The target was a nuclear transport factor 2 family protein with the sequence: MIKENDVVKWMEEFRNAWVNKDKDRVLSLFSETKNYYERPFKSATTKEEIQSYWNDIDNLTDITLDYEIYAIENDVACIHWVNKYTYQEKRYHLDGVFMIKFDEFKNCIEFRQWWFME

The starting nanobody, numbered sequentially along its chain, was: QVQLVESGGGSAQPGGSLRLSCAVSGSISNIDYMGWFRQAPGKQRELVARIDSDRDRTNYADSVKGRFTISRDNGWNTVYLQSNSLKPEDSAVYYCNVNLLIAPGGIFIDYWGQGTQVTVSS

All structures and outcomes described here were computed, so each comparison reflects a prediction about the interface and not a measured affinity.

## Variant 1: positions 29 and 103

Changing serine 29 to glutamine in CDR1 and alanine 103 to leucine in CDR3 gave a variant that scored below the starting design, which remained the reference (the best design so far). Ser29 had only grazed target Ser52, whereas Ala103 had rested against target Tyr53 and Trp54, sharing a backbone hydrogen bond with Tyr53. Neither new residue could be placed reliably, leaving the cause unresolved.

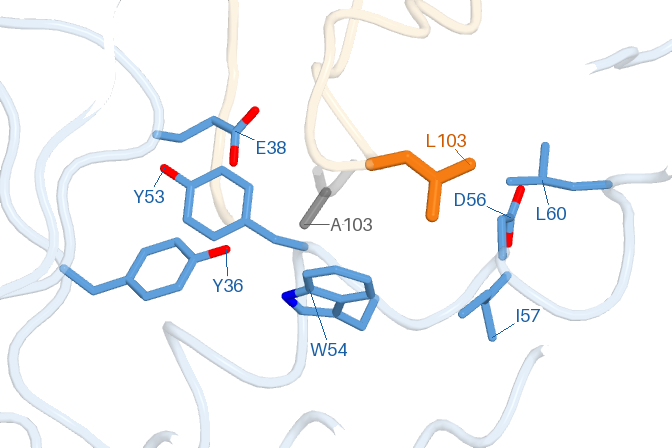
Alanine 103 (gray) to leucine (orange), with target residues including Tyr53 and Trp54 in blue. In every panel, a dashed line is a polar contact in that particular model; the text counts only contacts that most of the models share.

## Variant 2: position 104

The CDR3 replacement of proline 104 to methionine scored above the reference and was carried forward. Proline had lain against target Phe14, Trp18 and Trp54. Methionine reached Trp81 and Phe98 as well as Phe14 and Trp18, and its backbone bonded to target Glu38 in addition to Asn83. Binder Gly105 also gained a hydrogen bond to target Tyr85. The flexible side chain probably filled this aromatic pocket better, and methionine offered a backbone NH that proline lacks.

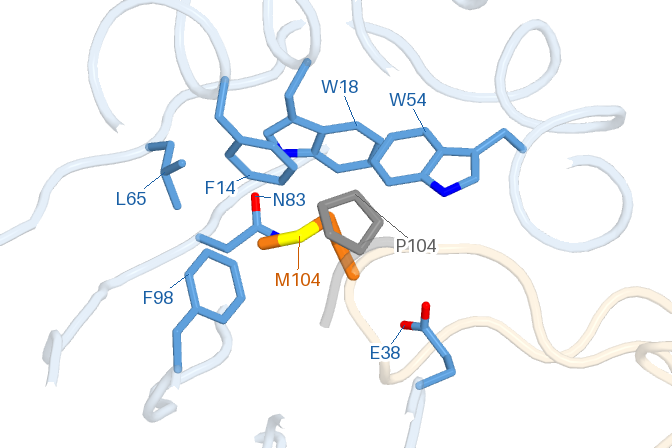
Proline 104 to methionine, among target Phe14, Trp18, Asn83 and Phe98.

## Variant 3: position 107

Changing isoleucine 107 to leucine in CDR3 lifted the score above the reference, and leucine was retained. It kept the contacts with target Leu60 and Tyr85, added Tyr87 and Tyr92, and formed a backbone hydrogen bond to Tyr85. Moving the side-chain branch away from the backbone may have let the loop settle against these rings.

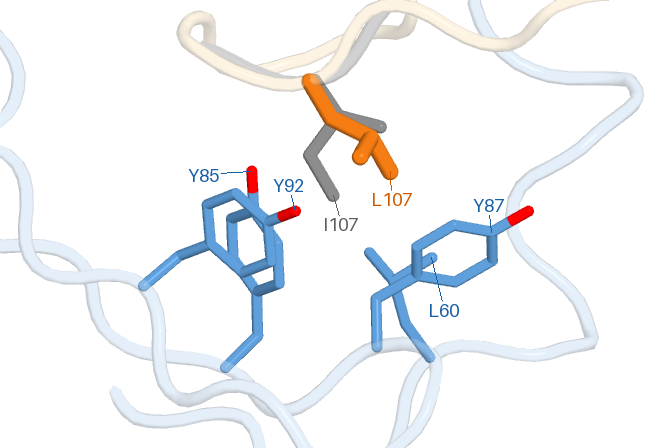
Isoleucine 107 to leucine, beside target Leu60, Tyr85, Tyr87 and Tyr92.

## Variant 4: positions 54 and 108

Together, aspartate 54 to isoleucine in CDR2 and phenylalanine 108 to tyrosine in CDR3 scored above the reference, and both were kept. Binder Asp54 had lacked a stable partner, but Ile54 met target Phe41, while either ring at 108 lay against target Trp115. Binder Ser29 gained a backbone hydrogen bond to target Ser52. The new hydrophobic contact was a plausible contributor, although neither replacement was tested alone.

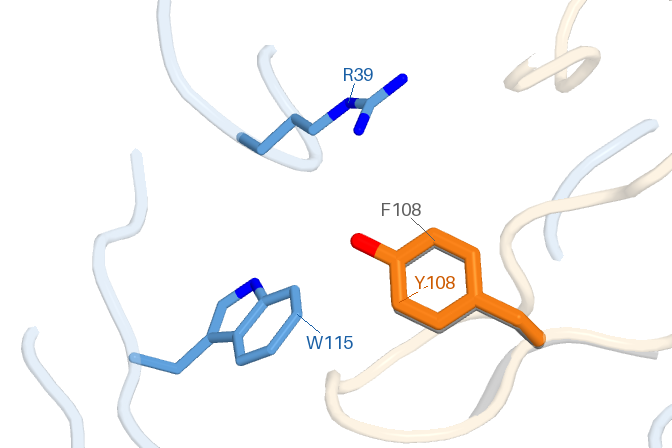
Phenylalanine 108 to tyrosine, near target Arg39 and Trp115.

## Variant 5: positions 104 and 108

Reverting methionine 104 to proline and tyrosine 108 to phenylalanine put the score far below the reference. Met104 had occupied the aromatic pocket and Tyr108 had touched target Trp115, but the positions of the restored residues were uncertain. The result agreed with the earlier preference for methionine without isolating it.

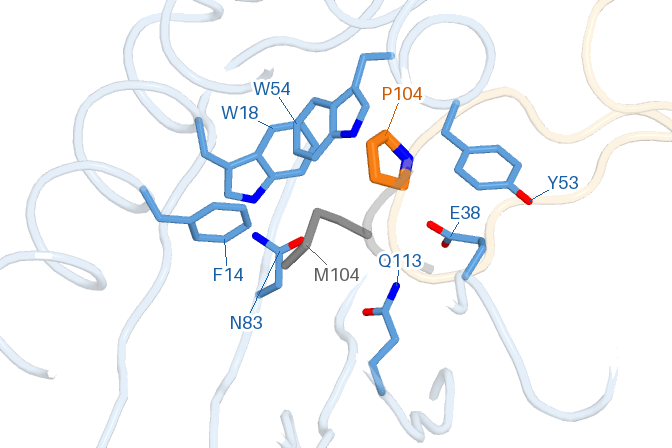
Methionine 104 to proline, among target Phe14, Trp18 and Trp54.

## Variant 6: position 103

Alanine 103 to tyrosine scored far below the reference. The backbone bond to target Tyr53 survived, but the side chain left Tyr53 and Trp54 for Trp18, Asp56, Ile57 and Leu60, with hydrogen bonds to Asn59 and the Asp56 backbone. Binder Ser29, Ile102 and Leu107 all lost interactions, suggesting that the ring was accommodated at the expense of the surrounding interface.

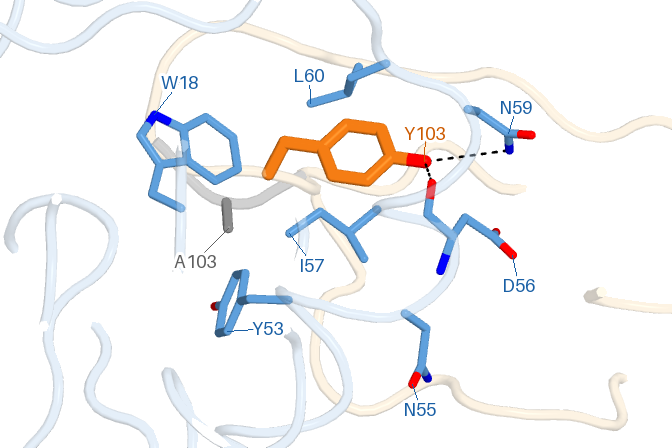
Alanine 103 to tyrosine, near target Trp18, Tyr53, Asp56 and Asn59.

## Variant 7: position 32

With aspartate 32 changed to glutamate in CDR1, the design scored about level with the reference, so aspartate stayed. Both acids formed a salt bridge with target Arg39. Hydrogen bonds gained elsewhere, to target Lys42 and Asn55, may have offset those lost to Glu49 and Ser52.

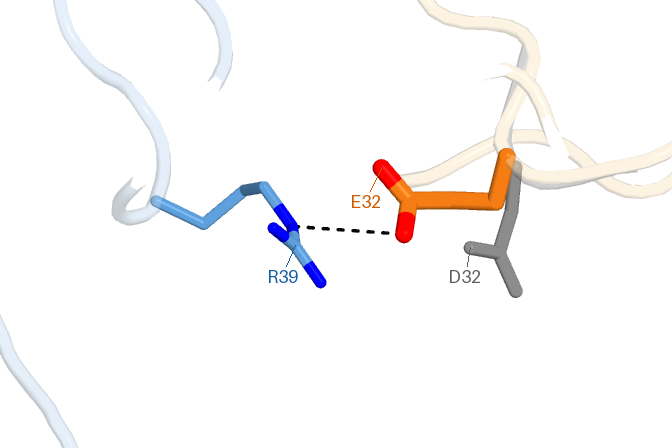
Aspartate 32 to glutamate, beside target Arg39.

## Variant 8: positions 105 and 111

The CDR3 pair of glycine 105 to methionine and tyrosine 111 to asparagine fell far below the reference. Gly105 had hydrogen-bonded through its backbone to target Glu38 and Tyr85. Methionine lost the Glu38 bond and pressed against Leu60, Tyr85 and Tyr87, while binder Leu107 lost its hold on Tyr85. Asn111 also gave up the tyrosine's hydrogen bond to target Asp56, so either replacement could have been responsible.

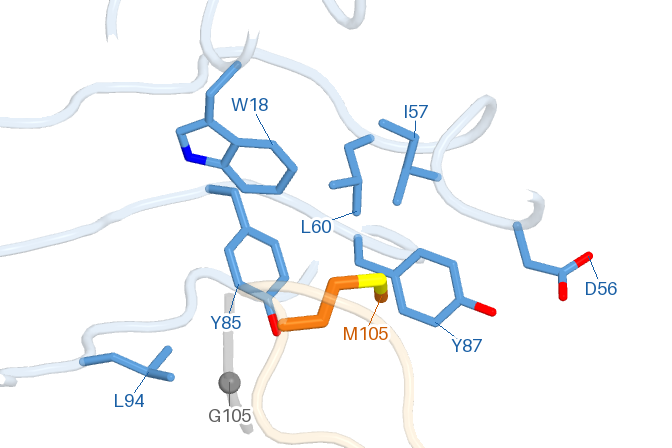
Glycine 105 to methionine, near target Leu60, Tyr85 and Tyr87.

## Variant 9: positions 103 and 105

Combining alanine 103 to asparagine with glycine 105 to leucine also scored far below the reference. The original small residues had made backbone hydrogen bonds to target Tyr53, Glu38 and Tyr85. Crowding was possible, but the prediction gave no dependable arrangement for the larger ones.

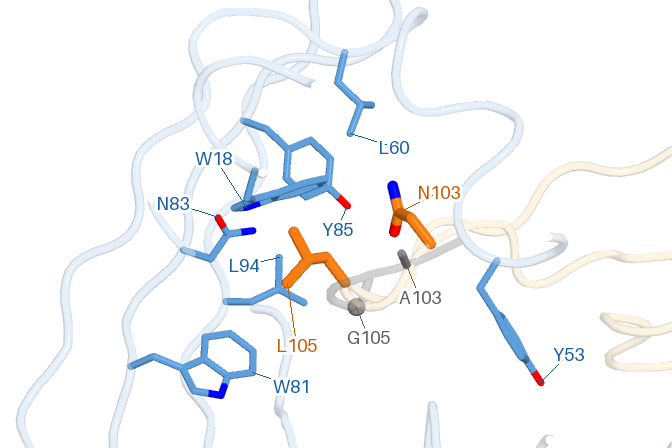
Alanine 103 to asparagine and glycine 105 to leucine, near target Trp18, Tyr53 and Tyr85.

## Variant 10: positions 29 and 31

A variant with serine 29 to histidine and isoleucine 31 to phenylalanine, both in CDR1, scored above the reference and took its place. His29 kept a backbone bond to target Lys42 and traded serine's bonds to Glu49 and Ser52 for broader packing across Lys42, Ala44, Glu49 and Tyr53. Where Ile31 had made only glancing contact, the Phe31 backbone bonded to target Lys42, and binder Ser27 gained a bond to target Asn55. The loop appeared better seated, though the credit could not be divided.

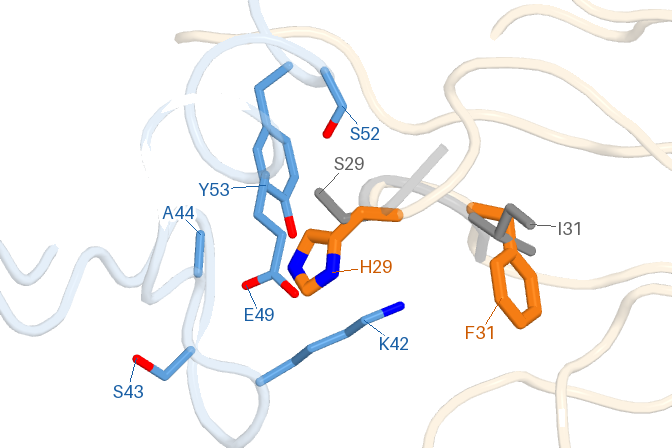
Serine 29 to histidine and isoleucine 31 to phenylalanine, near target Lys42, Ala44, Glu49 and Tyr53.

## Variant 11: position 105

On its own, glycine 105 to arginine scored far below the reference. Like methionine, arginine lay against target Leu60 and Tyr85 and lost the backbone bond to Glu38. Binder Leu107 again parted from target Tyr85, this time touching Met117. A bulky side chain at 105 seemed to compete with Leu107 for the same surface.

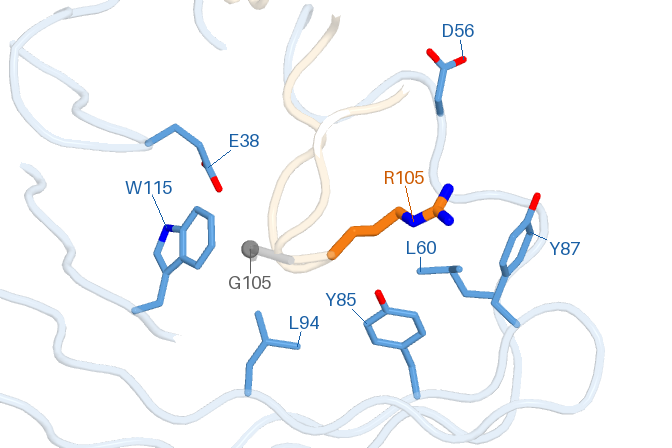
Glycine 105 to arginine, among target Glu38, Leu60 and Tyr85.

## Variant 12: position 104

The score dropped far below the reference when methionine 104 was changed to histidine. The ring preserved most pocket contacts, exchanged target Trp54 for Leu65 and added a hydrogen bond to Gln113, but binder Ser27 and Leu107 lost their hydrogen bonds. Burying a rigid, polar ring among aromatic residues may have cost more than the new bond returned.

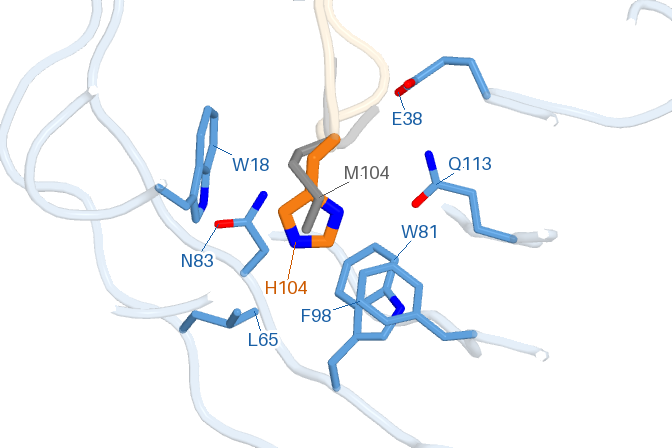
Methionine 104 to histidine, among target Trp18, Leu65, Trp81 and Gln113.

## Variant 13: positions 29 and 101

Histidine 29 to glutamate, paired with leucine 101 to tyrosine in CDR3, scored far below the reference. Glu29 lost much of histidine's packing and brought a negative charge close to target Glu49. Tyr101 added hydrogen bonds to target Arg39 and Tyr53, but both it and binder Tyr108 were now out of contact with target Trp115. Charge repulsion and disturbed CDR3 packing were both plausible causes.

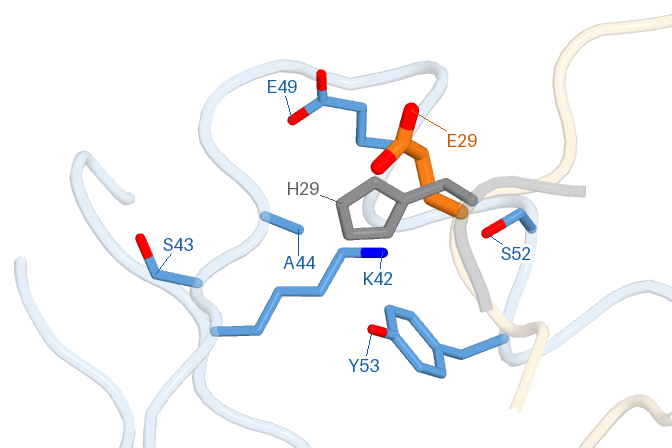
Histidine 29 to glutamate, near target Lys42, Glu49 and Tyr53.

## Variant 14: position 29

Changing histidine 29 to methionine left the design below the reference. Methionine maintained the interactions with target Lys42 and Glu49 but not those with Ala44 and Tyr53. The flat histidine ring probably covered this partly polar patch better than a flexible chain could.

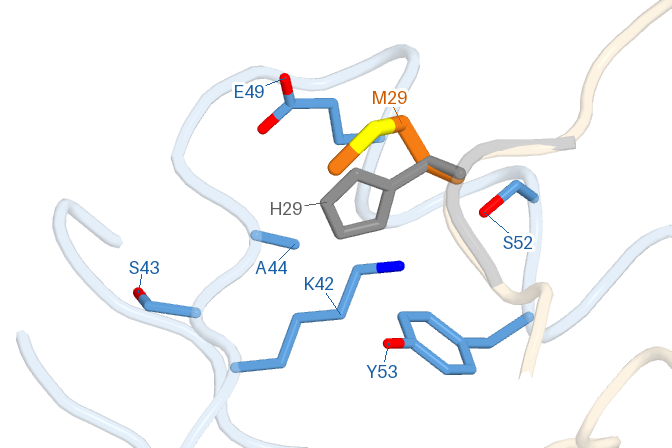
Histidine 29 to methionine, near target Lys42, Ala44, Glu49 and Tyr53.

## Variant 15: positions 100 and 103

The CDR3 replacements leucine 100 to isoleucine and alanine 103 to methionine together scored far below the reference. Either residue at 100 only brushed target Asp56. Met103 extended to target Trp18, Asp56 and Ile57, while binder Leu101 lost contact with target Tyr53 and binder Leu107 lost its backbone bond. This resembled the disturbance seen with Tyr103, although a contribution from Ile100 could not be excluded.

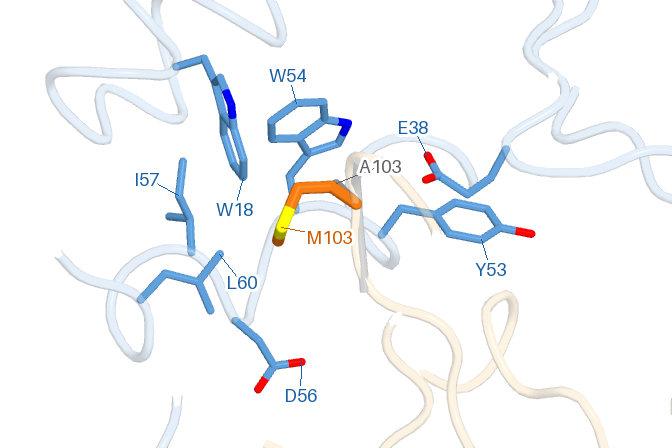
Alanine 103 to methionine, among target Trp18, Tyr53, Trp54 and Ile57.

## Variant 16: position 30

In CDR1, asparagine 30 to valine produced a score far below the reference. Asn30 had hydrogen-bonded to target Ser52 through both backbone and side chain. Valine still touched Ser52 and Tyr53 but made neither bond, and binder His29 lost its packing against target Lys42, Ala44 and Tyr53. The asparagine probably helped hold the loop in position.

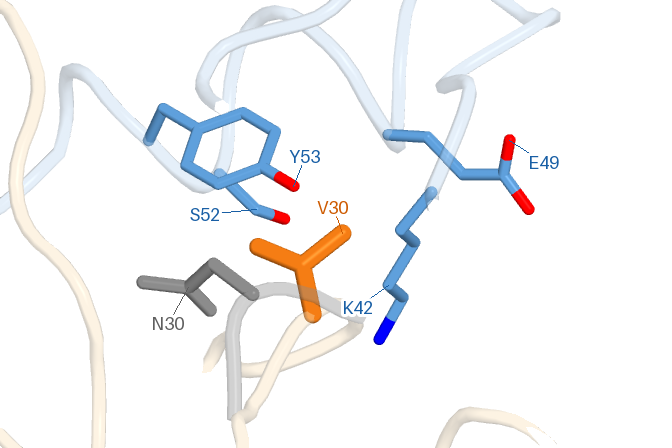
Asparagine 30 to valine, beside target Glu49, Ser52 and Tyr53.

## Variant 17: position 103

The single replacement of alanine 103 to valine scored far below the reference. Valine kept alanine's contacts and added target Trp18 and Glu38, yet binder Met104 lost contact with target Trp54, and binder Leu107 lost its bond to target Tyr85. Even a modest, branched enlargement seemed to exceed the space available.

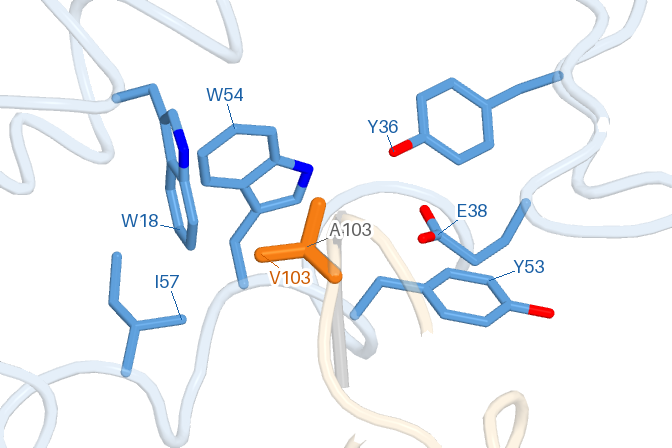
Alanine 103 to valine, among target Trp18, Glu38, Tyr53 and Trp54.

## Variant 18: position 104

Changing methionine 104 to serine brought the score far below the reference. Of methionine's interactions, only the contact with target Trp18 and the backbone bond to Asn83 remained, and binder Leu107 again lost its hydrogen bond. The short, polar side chain presumably left much of the aromatic pocket empty.

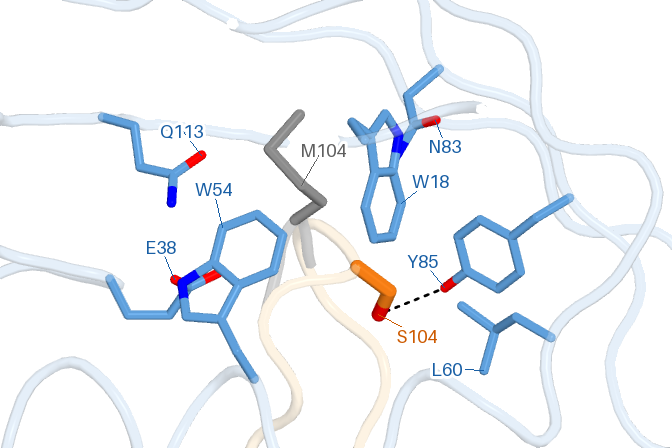
Methionine 104 to serine, near target Trp18, Trp54 and Asn83.

## The final design and the target's preferences

Variant 10 was the best overall, scoring far above the starting design with a confidently predicted interface. It carried His29, Phe31, Ile54, Met104, Leu107 and Tyr108 in place of the original residues.

Its sequence was: QVQLVESGGGSAQPGGSLRLSCAVSGSIHNFDYMGWFRQAPGKQRELVARIDSIRDRTNYADSVKGRFTISRDNGWNTVYLQSNSLKPEDSAVYYCNVNLLIAMGGLYIDYWGQGTQVTVSS

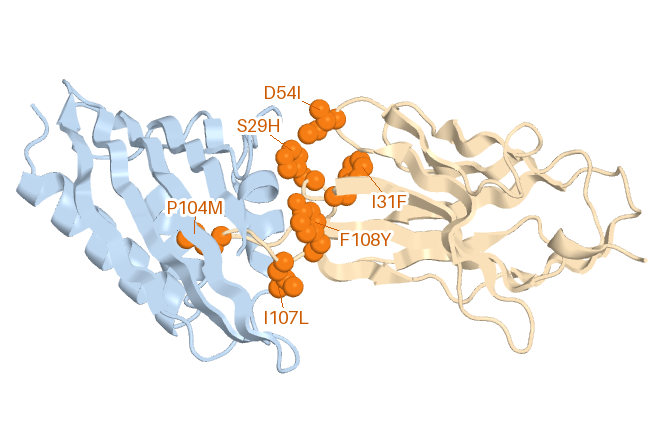
The final complex, with the target in pale blue, the binder in pale orange and the side chains that differ from the start as orange spheres.

The predictions favored a CDR3 that placed a long, flexible, nonpolar side chain at 104 in the target's aromatic pocket, flanked by alanine at 103 and glycine at 105. Around this core, Leu107 suited target Leu60, Tyr85 and Tyr87, while Leu101 and an aromatic residue at 108 covered target Trp115. In CDR1, they favored histidine at 29, a hydrogen-bonding asparagine at 30 and either acid at 32 opposite target Arg39. Phe31, Ile54 and Tyr108 entered only in paired replacements, so their individual value remained uncertain.

The predictions disfavored larger residues at 103 or 105, proline or the polar residues tried at 104, valine at 30 and possibly a negative charge near target Glu49. Added local contacts were a poor guide when they came at the cost of existing ones, particularly the backbone hydrogen bond from binder Leu107 to target Tyr85.